The target here is a SET domain-containing protein from Pseudorhodoplanes; many SET domains are lysine methyltransferases. The binder is a minibinder, a single chain of 68 residues.

Target sequence: MAKAFRRPYRVGRSRTGLGGFATREIQKNELIDTYRGQMIDSKTADERDNRYMFEVNSRWTIDGSNRRNLARYFNHSCRPNAESDVKGHTVIIKARKKIQPGEEIVYDYGKDYFDIFLKPVGCKCDKCLEKRAAERAEKRAAAAGKKPTVKRGKVAGAKKAAPKKTKAVGAKKKKTTKKRK

Starting binder sequence: MRRMTLPTFERLLAEDKPGPHGRGSPRNMLRLFRRALRRYADYRFLPDVIAAARRRYRRILRRVRASQ

Computed backbone of the complex, before any changes:
């Protein structure tokens, strides 16, 4: 029996549900995984009710709903460390830069996806959260009549309040996992 | 009984699409949007939510046509 590919990551909890997390250092341009599933015609894919279709071209789509396709859990980030690519009829995910153990593997889903699905509620990737926290800190300092980061050690009294209430989440994204039917 | 308000719709739409779907192709976005609408079909959508959903759907459709 052929030796199985050993994934350099494990599925774990992220802010939005599940994500992939490096279990060792991954080098720039290293293959992380392939997007696994049955290659089907795109018309058939339009008829199936799952969220893991990966379009290869106008004619062919991979149905990635199989549980062995752990690559389906990689989340979006505006500061990606990975990217997807289509090589012939294979979809690969590879590192864009070195990834350290424990880092979440993330890639950019694209501007249209961002604008339509993420922007209206506020993207929850690390870059966007940091940006909003910095903006809130500046606004708070300005309202108090104080220059932001007058010194270093204090930033923080206000601590970027670690978007403590990314309220937008209210509902528990986890629910989506029960759509088994 | 169950109402779909605009803030709730936007949040649920964003949360119902976790994970990768290729390069964010317009066709895949259309699939995801239709799936979300079916999943919440038994909610009562208020008029402003219906308007927002239609606007979002038409935007996706334009991208699909432009990608062909």
């Amino acid at each position: 029996m052929a030796k199985a590919f050993r994934r350099p990551y494990r599925v774990g909890r992220s802010r939005t549900g599940l994500g992939g997390f490096a279990t060792r250092e991954i080098q720039k341009n290293e293959l992380i995984d392939t997007y696994r599933g049955q290659m089907i015609d795109s018309k058939t894919a339009d008829e199936r009710d799952n969220r893991y279709m990966f379009e290869v071209n106008s004619r062919w789509t991979i149905d990635g709903s199989n549980r062995r396709n752990l690559a389906r859990y990689f989340n979006h980030s505006c500061r990606p460390n990975a990217e997807s690519d289509v090589k012939g009829h294979t979809v690969i995910i590879k590192a864009r830069k070195k990834i350290q153990p424990g880092e979440e593997i993330v890639y950019d889903y694209g501007k249209d996806y961002f604008d339509i699905f993420l922007k209206p509620v506020g993207c929850k990737c690390d870059k966007c959260l940091e940006k909003r926290a910095a903006e809130r800190a500046e606004k708070r300092a300005a309202a108090a009549g104080k220059k932001p980061t007058v010194k270093r050690g204090k930033v923080a009294g206000a601590k970027k309040a670690a978007p403590k209430k990314t309220k937008a989440v209210g509902a528990k994204k986890k629910k989506t996992t029960k759509k088994r039917k | 009984m169950r109402r779909m308000t605009l803030p709730t719709f936007e949040r649920l739409l964003a949360e119902d699409k976790p994970g990768p779907h290729g390069r964010g192709s317009p066709r895949n976005m259309l699939r995801l949007f239709r799936r979300a609408l079916r999943r919440y079909a038994d909610y009562r959508f208020l008029p402003d939510v219906i308007a927002a959903a239609r606007r979002r759907y038409r935007r996706i459709l334009r991208r699909v046509r432009a990608s062909q």

Everything below, structures and outcomes alike, is computed by a structure prediction model, and no experiment has checked any of it.

Look first at how the starting design sits. Three parts of the binder do most of the touching. The first helix places E10 against the target's V121 and L13 against its F117. The loop that follows, from about D16 to S25, runs over a patch rich in aromatics: binder P20 lies among the target's Y35, F74, Y107 and Y109, and binder S25 hydrogen-bonds to the target's E55. The second helix is strongly basic. Its R31 pairs with the target's D46, and its R35 and R38 both pair with D49. Nearby, binder M29 and F33 cover greasier ground that includes the target's F117. The third helix adds R56, R59 and I60 around the target's I116, with R63 paired to D112.

In what follows, each design is compared with the parent, meaning the best binder so far. A mutation is carried forward only when its design becomes the new parent.

E15N with H21V

If you make E15N and H21V in this binder, predicted binding to the target stays put. Residue 15, on the first helix, has no steady target contact before or after. Residue 21 is in the loop, where H21 rests against the target's Y109 and Y113; the smaller V21 only brushes F54, Y107 and Y109. The likely inference is that the histidine's contacts add little here, though two mutations made together cannot be fully separated. The parent is unchanged.

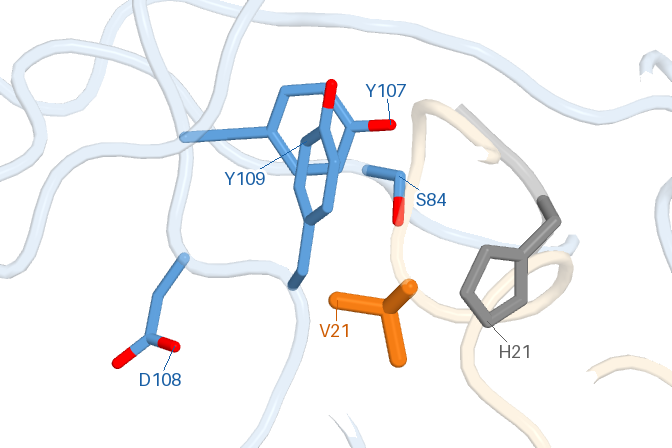
Close-up of H21V near the target's S84, Y107, D108 and Y109, with the old side chain in gray, the new one in orange, the target's residues in blue, and the old binder laid onto the new pose. Here and below, any dashes link polar atoms that lie close in one sampled model; the text goes by what most predictions agree on, which may be fewer bonds.

R23G with R63L

Think of R23G plus R63L as a predicted upgrade to binding. In the loop, R23 grazes several target residues, among them F54, D85 and Y109, while G23 grazes only Y109 and Y113. On the third helix, R63 packs against the target's D112 and forms a salt bridge with it; L63 keeps the packing and gives up the charge pair. Elsewhere, binder H21 now reaches F54, while D16 loses its backbone hydrogen bond to R51. The contact list shows more losses than gains, so it does not explain the improvement, and the credit cannot be split between the two. Both mutations are carried forward.

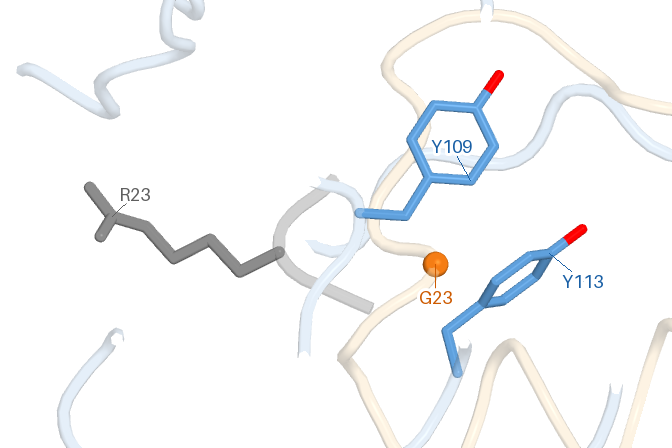
Close-up of R23G near the target's Y109 and Y113, with the old binder laid onto the new pose.

M29W

All told, the M29W variant is predicted to bind the target more weakly. M29 sits on the second helix against the target's D112, Y113, I116 and F117, and W29 touches the same four. What changes is the rest of the interface: the pose shifts, binder L13 leaves F117, E10 leaves P120, and G24 loses its backbone pairing with Y109. New contacts from K17 and P18 do not make up for this. Tryptophan is much bulkier than methionine, so it may be pushing the binder out of its better seat. The parent keeps M29.

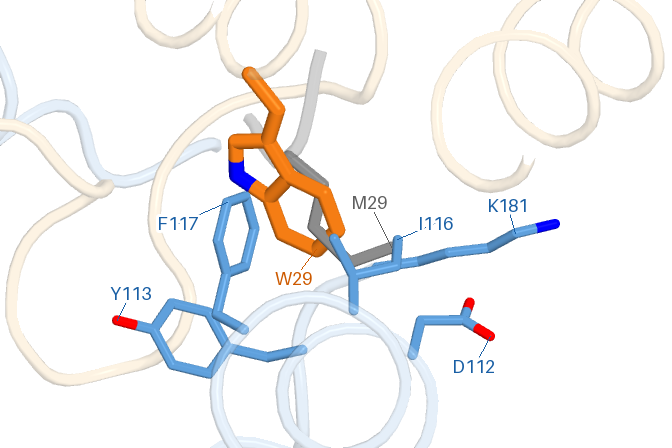
Close-up of M29W near the target's D112, Y113, I116 and F117.

R31G

Per the model, R31G probably impairs recognition of the target severely. In the parent, the R31 side chain, on the second helix, hydrogen-bonds to the backbone of the target's S42, packs on A45, D46 and M53, and forms a salt bridge with D46. Glycine has no side chain to do any of this, and the model no longer settles on a trustworthy placement for the binder. The natural inference is that R31 is a major anchor. The parent keeps it.

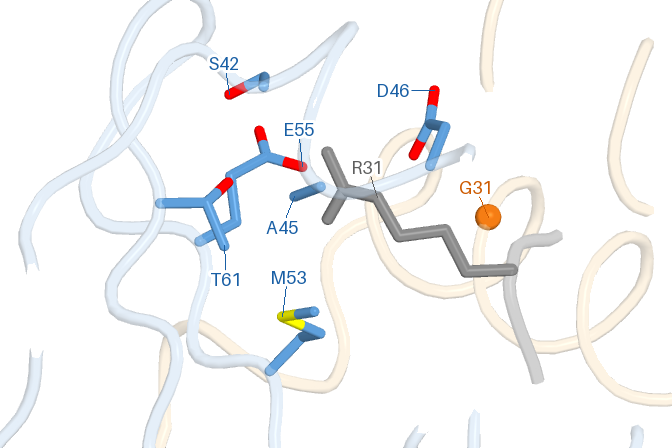
Close-up of R31G near the target's S42, A45, D46, M53, E55 and T61.

R56K

It would seem that R56K leaves predicted affinity for the target much higher. This is a quiet swap on the third helix, one positive side chain for another. Both R56 and K56 hydrogen-bond to the backbone of the target's I116; the packing moves from P120 to I116 itself. Lysine's slimmer end may suit this spot better, but so small a change in contacts does not account for so large a gain. K56 is carried forward.

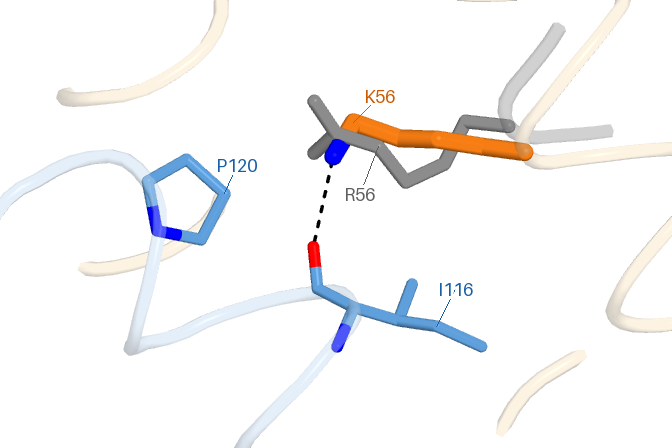
Close-up of R56K near the target's I116 and P120.

R31K

Introduced into this binder, R31K is a predicted setback for binding. K31 keeps the positive charge and the salt bridge with the target's D46. It loses the hydrogen bond to the backbone of S42 and the packing on A45, D46 and M53. The pose shifts too, and binder S25 lets go of E55. Charge alone, it seems, is not enough here: arginine's larger, flatter head group probably does work that lysine cannot. The parent keeps R31.

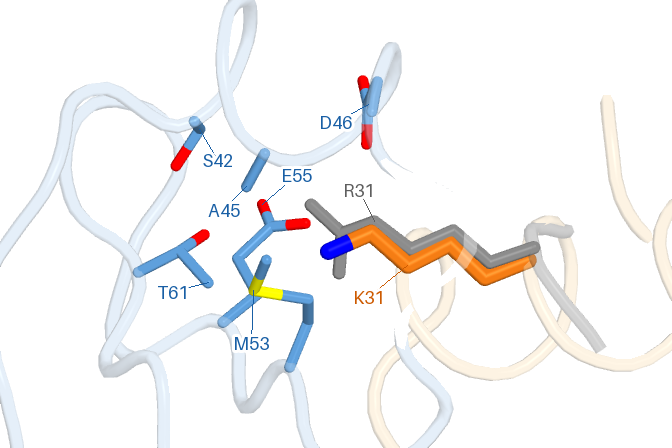
Close-up of R31K near the target's S42, A45, D46, M53, E55 and T61.

L63H

If you make L63H in this binder, predicted binding to the target goes down sharply. L63, on the third helix, packs on the target's D112. H63 packs there as well and adds a hydrogen bond to D112, so on paper the site gains a contact. Yet the pose shifts: binder K17 leaves R51, while P18 and P20 pick up tyrosines. The polar histidine may suit this spot less well than greasy leucine, but the contacts do not explain the size of the drop. The parent keeps L63.

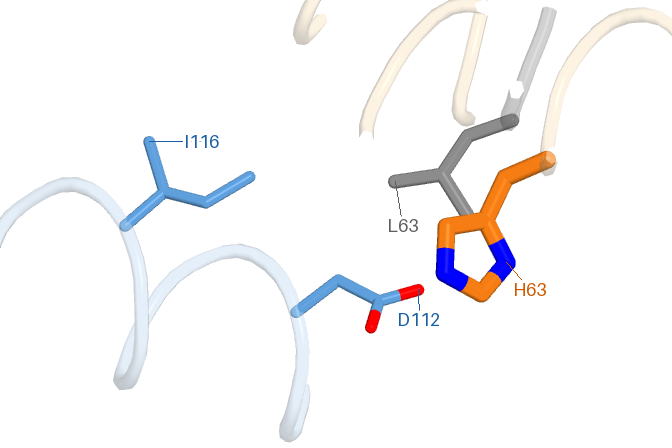
Close-up of L63H near the target's D112 and I116.

R59Q

Think of R59Q as a neutral edit for predicted binding. R59, also on the third helix, packs on the target's I116 and forms a salt bridge with D115. Q59 is uncharged, drops that pair and only skims I116; binder K17 also loses its contact with R51. Since the ranking hardly moves, the pair with D115 probably contributes little. The parent keeps R59.

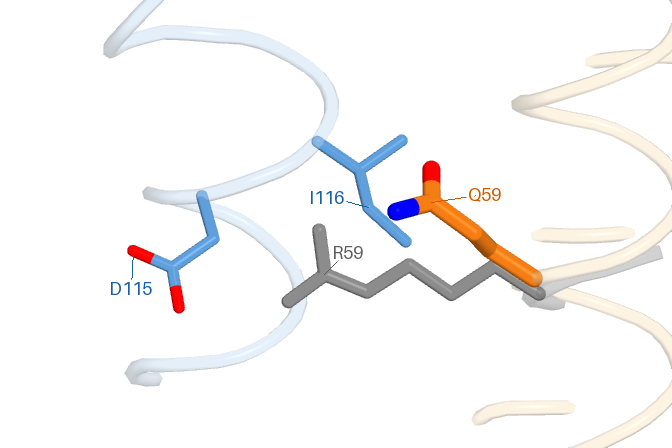
Close-up of R59Q near the target's D115 and I116.

D16E with K17F

All told, the variant with D16E and K17F is predicted to bind the target more weakly. In the loop, D16 forms a salt bridge with the target's R51, and K17 packs on that same arginine. E16, one carbon longer, merely skims R51. F17 turns to Y113 and F117, packing on both, and its backbone hydrogen-bonds to Y113. Losing the charge pair may cost more than the new aromatic contacts return, though the two mutations cannot be judged apart. The parent stays as it was.

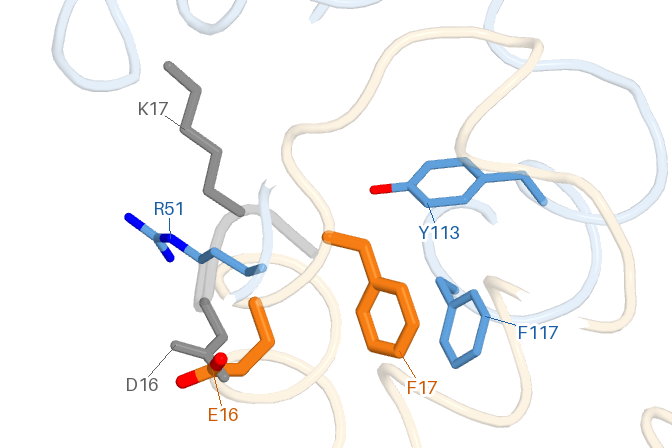
Close-up of D16E and K17F near the target's R51, Y113 and F117, with the old binder laid onto the new pose.

R31E

Per the model, R31E probably impairs recognition of the target severely. The mutation reverses the charge at position 31. Where R31 pairs with the target's D46, E31 sits close to it with the same negative sign. The hydrogen bond to the backbone of S42 is gone, the pose shifts, and binder S25 loses E55. Repulsion between two acids is the plain inference. The parent keeps R31.

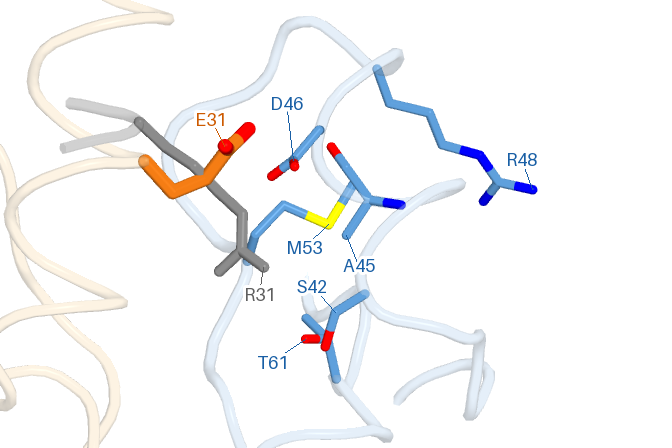
Close-up of R31E near the target's S42, A45, D46, R48, M53 and T61.

E10V with D16E

It would seem that E10V with D16E leaves predicted affinity for the target lower. On the first helix, V10 packs on the target's P120 just as E10 does. In the loop, E16 again fails to keep the salt bridge with R51, only brushing R51 and Y113. Binder E15 gains a backbone hydrogen bond to R51, and P20 gains Y35 and Y107. The lost salt bridge is the likeliest cost, but V10 may share the blame. Neither mutation is kept.

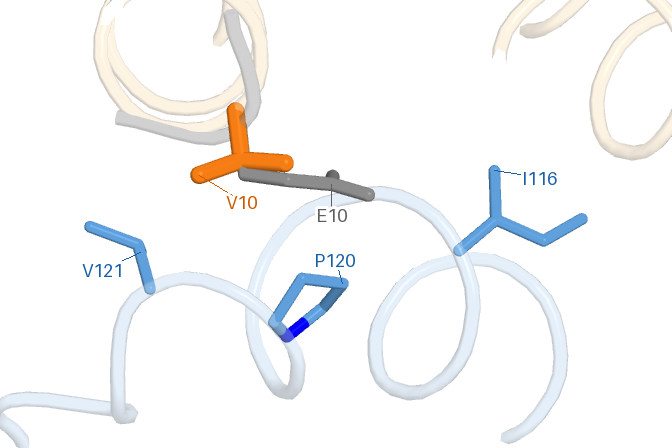
Close-up of E10V near the target's I116, P120 and V121.

G24I with R31K

Introduced into this binder, G24I with R31K is a large predicted setback for binding. In the loop, G24 only grazes the target's Y109; I24 pairs with it backbone to backbone and packs on Y113. K31 behaves as it does alone, holding the salt bridge with D46 and losing the rest. The pose shifts, and binder R27 leaves S42. R31K alone, against this same parent, gives a smaller drop, so I24 probably adds harm despite its new contacts. The parent keeps G24 and R31.

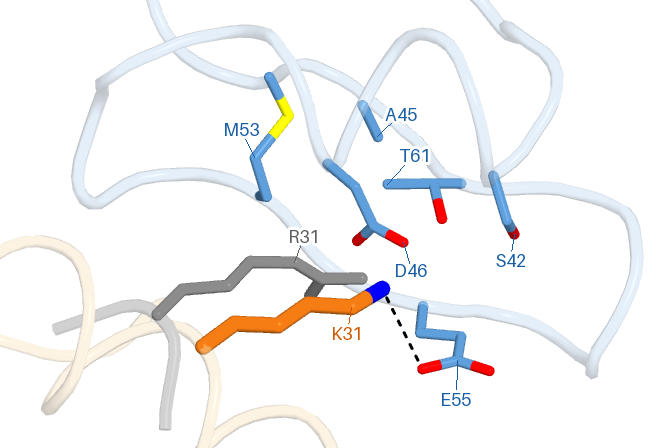
Close-up of R31K, from the design that also carries G24I, near the target's S42, A45, D46, M53, E55 and T61.

R59A

If you make R59A in this binder, predicted binding to the target stays put. A59 cannot reach the target's D115, so the salt bridge goes, and it only just meets I116. This matches what glutamine does at the same position: a short greasy residue and a longer polar one are both tolerated. The inference that R59's charge matters little becomes firmer. The parent keeps R59 all the same.

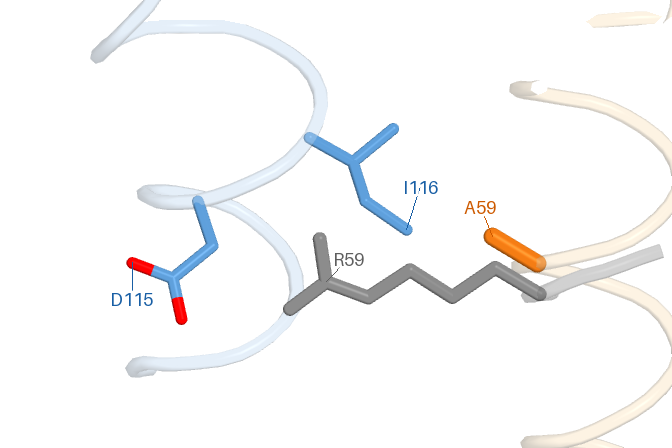
Close-up of R59A near the target's D115 and I116.

H21N

Think of H21N as a predicted upgrade to binding. In the parent, the loop residue H21 packs on the target's Y35 and R72. N21 instead hydrogen-bonds to S84 and pairs backbone to backbone with D108. The pose shifts, and binder K17 trades R51 for packing on Y73 and a hydrogen bond to N75. Asparagine is small and polar, which probably suits this tight, hydrogen-bonding stretch. N21 is carried forward.

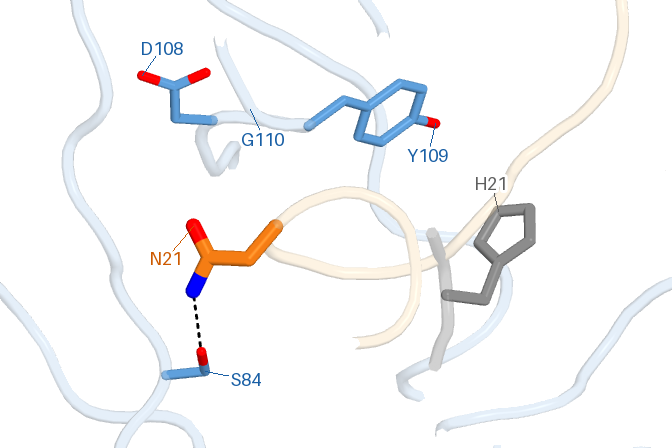
Close-up of H21N near the target's S84, D108, Y109 and G110, with the old binder laid onto the new pose.

N21R

All told, the N21R variant is predicted to bind the target more weakly. R21 loses both the hydrogen bond to the target's S84 and the backbone pairing with D108, and only grazes F54 and Y107. Nearby, binder K17 loses its hydrogen bond to the backbone of L18 and its packing on Y73. A long, charged side chain probably fits poorly where a compact one had settled. The parent keeps N21.

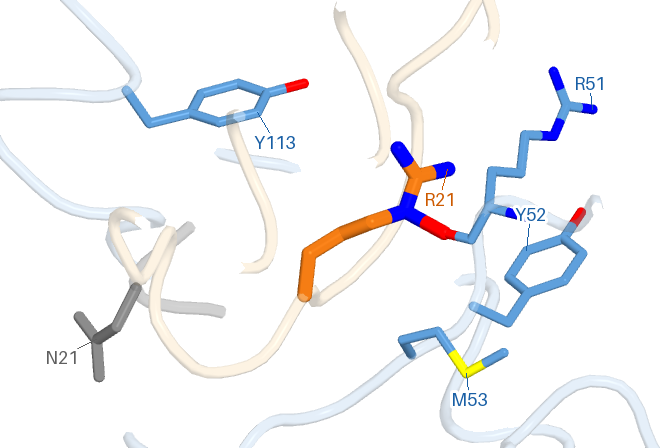
Close-up of N21R near the target's R51, Y52, M53 and Y113, with the old binder laid onto the new pose.

E10Q

Per the model, E10Q probably impairs recognition of the target severely. Q10 is nearly the same size as E10 and packs on the same target residue, P120; what it lacks is the negative charge. The pose shifts, and binder K17 again loses L18 and Y73. The charge may matter, but E10 shows no charged partner on the target, so the contacts leave this large drop unexplained. The parent keeps E10.

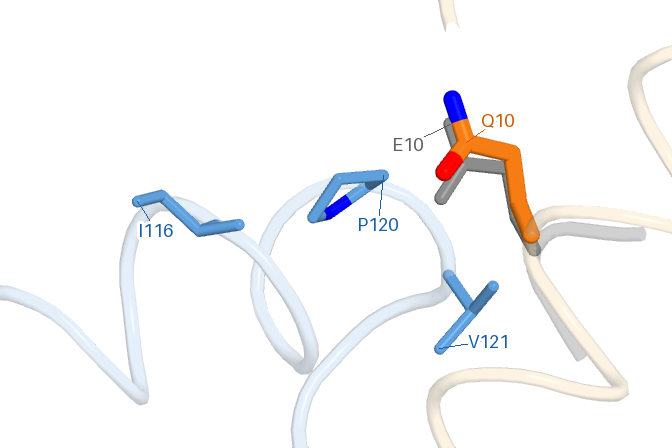
Close-up of E10Q near the target's I116, P120 and V121.

E10D with S25Y

It would seem that E10D with S25Y leaves predicted affinity for the target lower. D10 keeps the charge on a shorter side chain and still packs on the target's P120. In the loop, Y25 spreads over E55, V56 and N57 but loses S25's hydrogen bond to E55. Further off, binder D16 loses its salt bridge with R51, and N21 its hydrogen bond to S84. The bulky tyrosine may be disturbing the loop, though E10D could contribute. Neither mutation is kept.

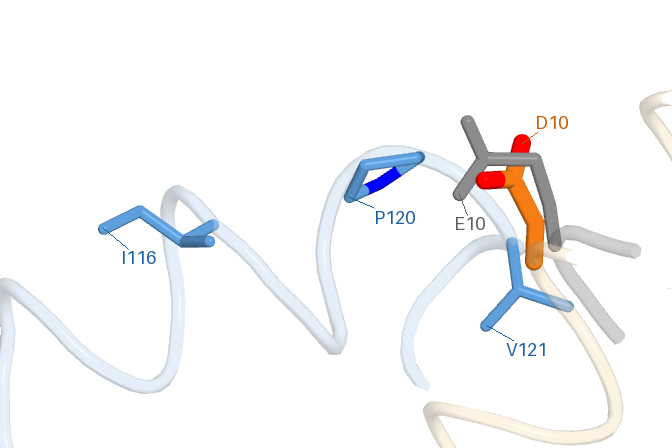
Close-up of E10D near the target's I116, P120 and V121.

The final binder

The best design overall is the parent left standing after H21N. It differs from the start by R23G, R63L, R56K and H21N, and is predicted to bind far better than the start.

Final binder sequence: MRRMTLPTFERLLAEDKPGPNGGGSPRNMLRLFRRALRRYADYRFLPDVIAAARRKYRRILRLVRASQ

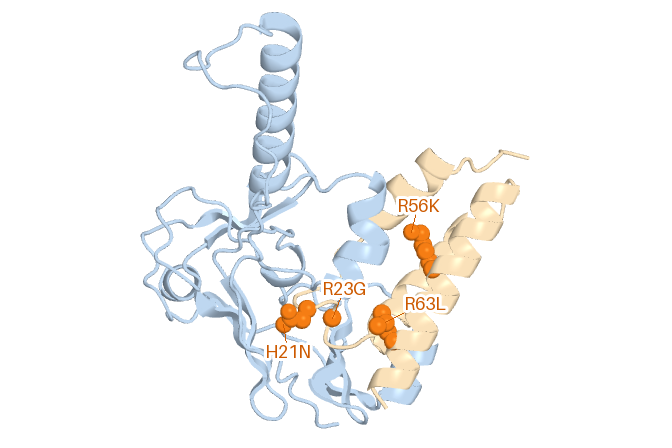
The whole final complex, with the target in pale blue, the binder in pale orange, and the side chains that differ from the start as orange spheres.

What this target wants from a binder

The predictions favor arginine at position 31 above all. It faces the target's acidic D46, and glycine, lysine and glutamate all do worse there. A positive charge helps, but so do the hydrogen bond to S42 and the packing that only arginine keeps. Binder R35 and R38 meet D49 in a similar way; they are never varied, so their value is read from contacts alone.

In the loop, the predictions favor a compact polar residue at 21, where asparagine beats histidine and arginine. Aspartate at 16, facing the target's R51, looks worth keeping: glutamate loses that salt bridge both times, though always with a second mutation present. Keep glycine at 24 and serine at 25 too, with the same caution about paired mutations.

On the third helix, lysine at 56 is strongly favored over arginine. Leucine at 63 is clearly favored over histidine; its advantage over arginine is less certain, because R23G arrives with it. Position 59 is forgiving and may be a place to adjust other properties.

On the helices near the target's greasy patch, keep methionine at 29 rather than tryptophan, and glutamate at 10, where glutamine alone is costly for reasons the contacts don't show. Avoid negative charge beside D46, and avoid bulk that shifts the whole pose. Above all, don't simply count contacts: several designs here gain some and are still predicted to bind more weakly.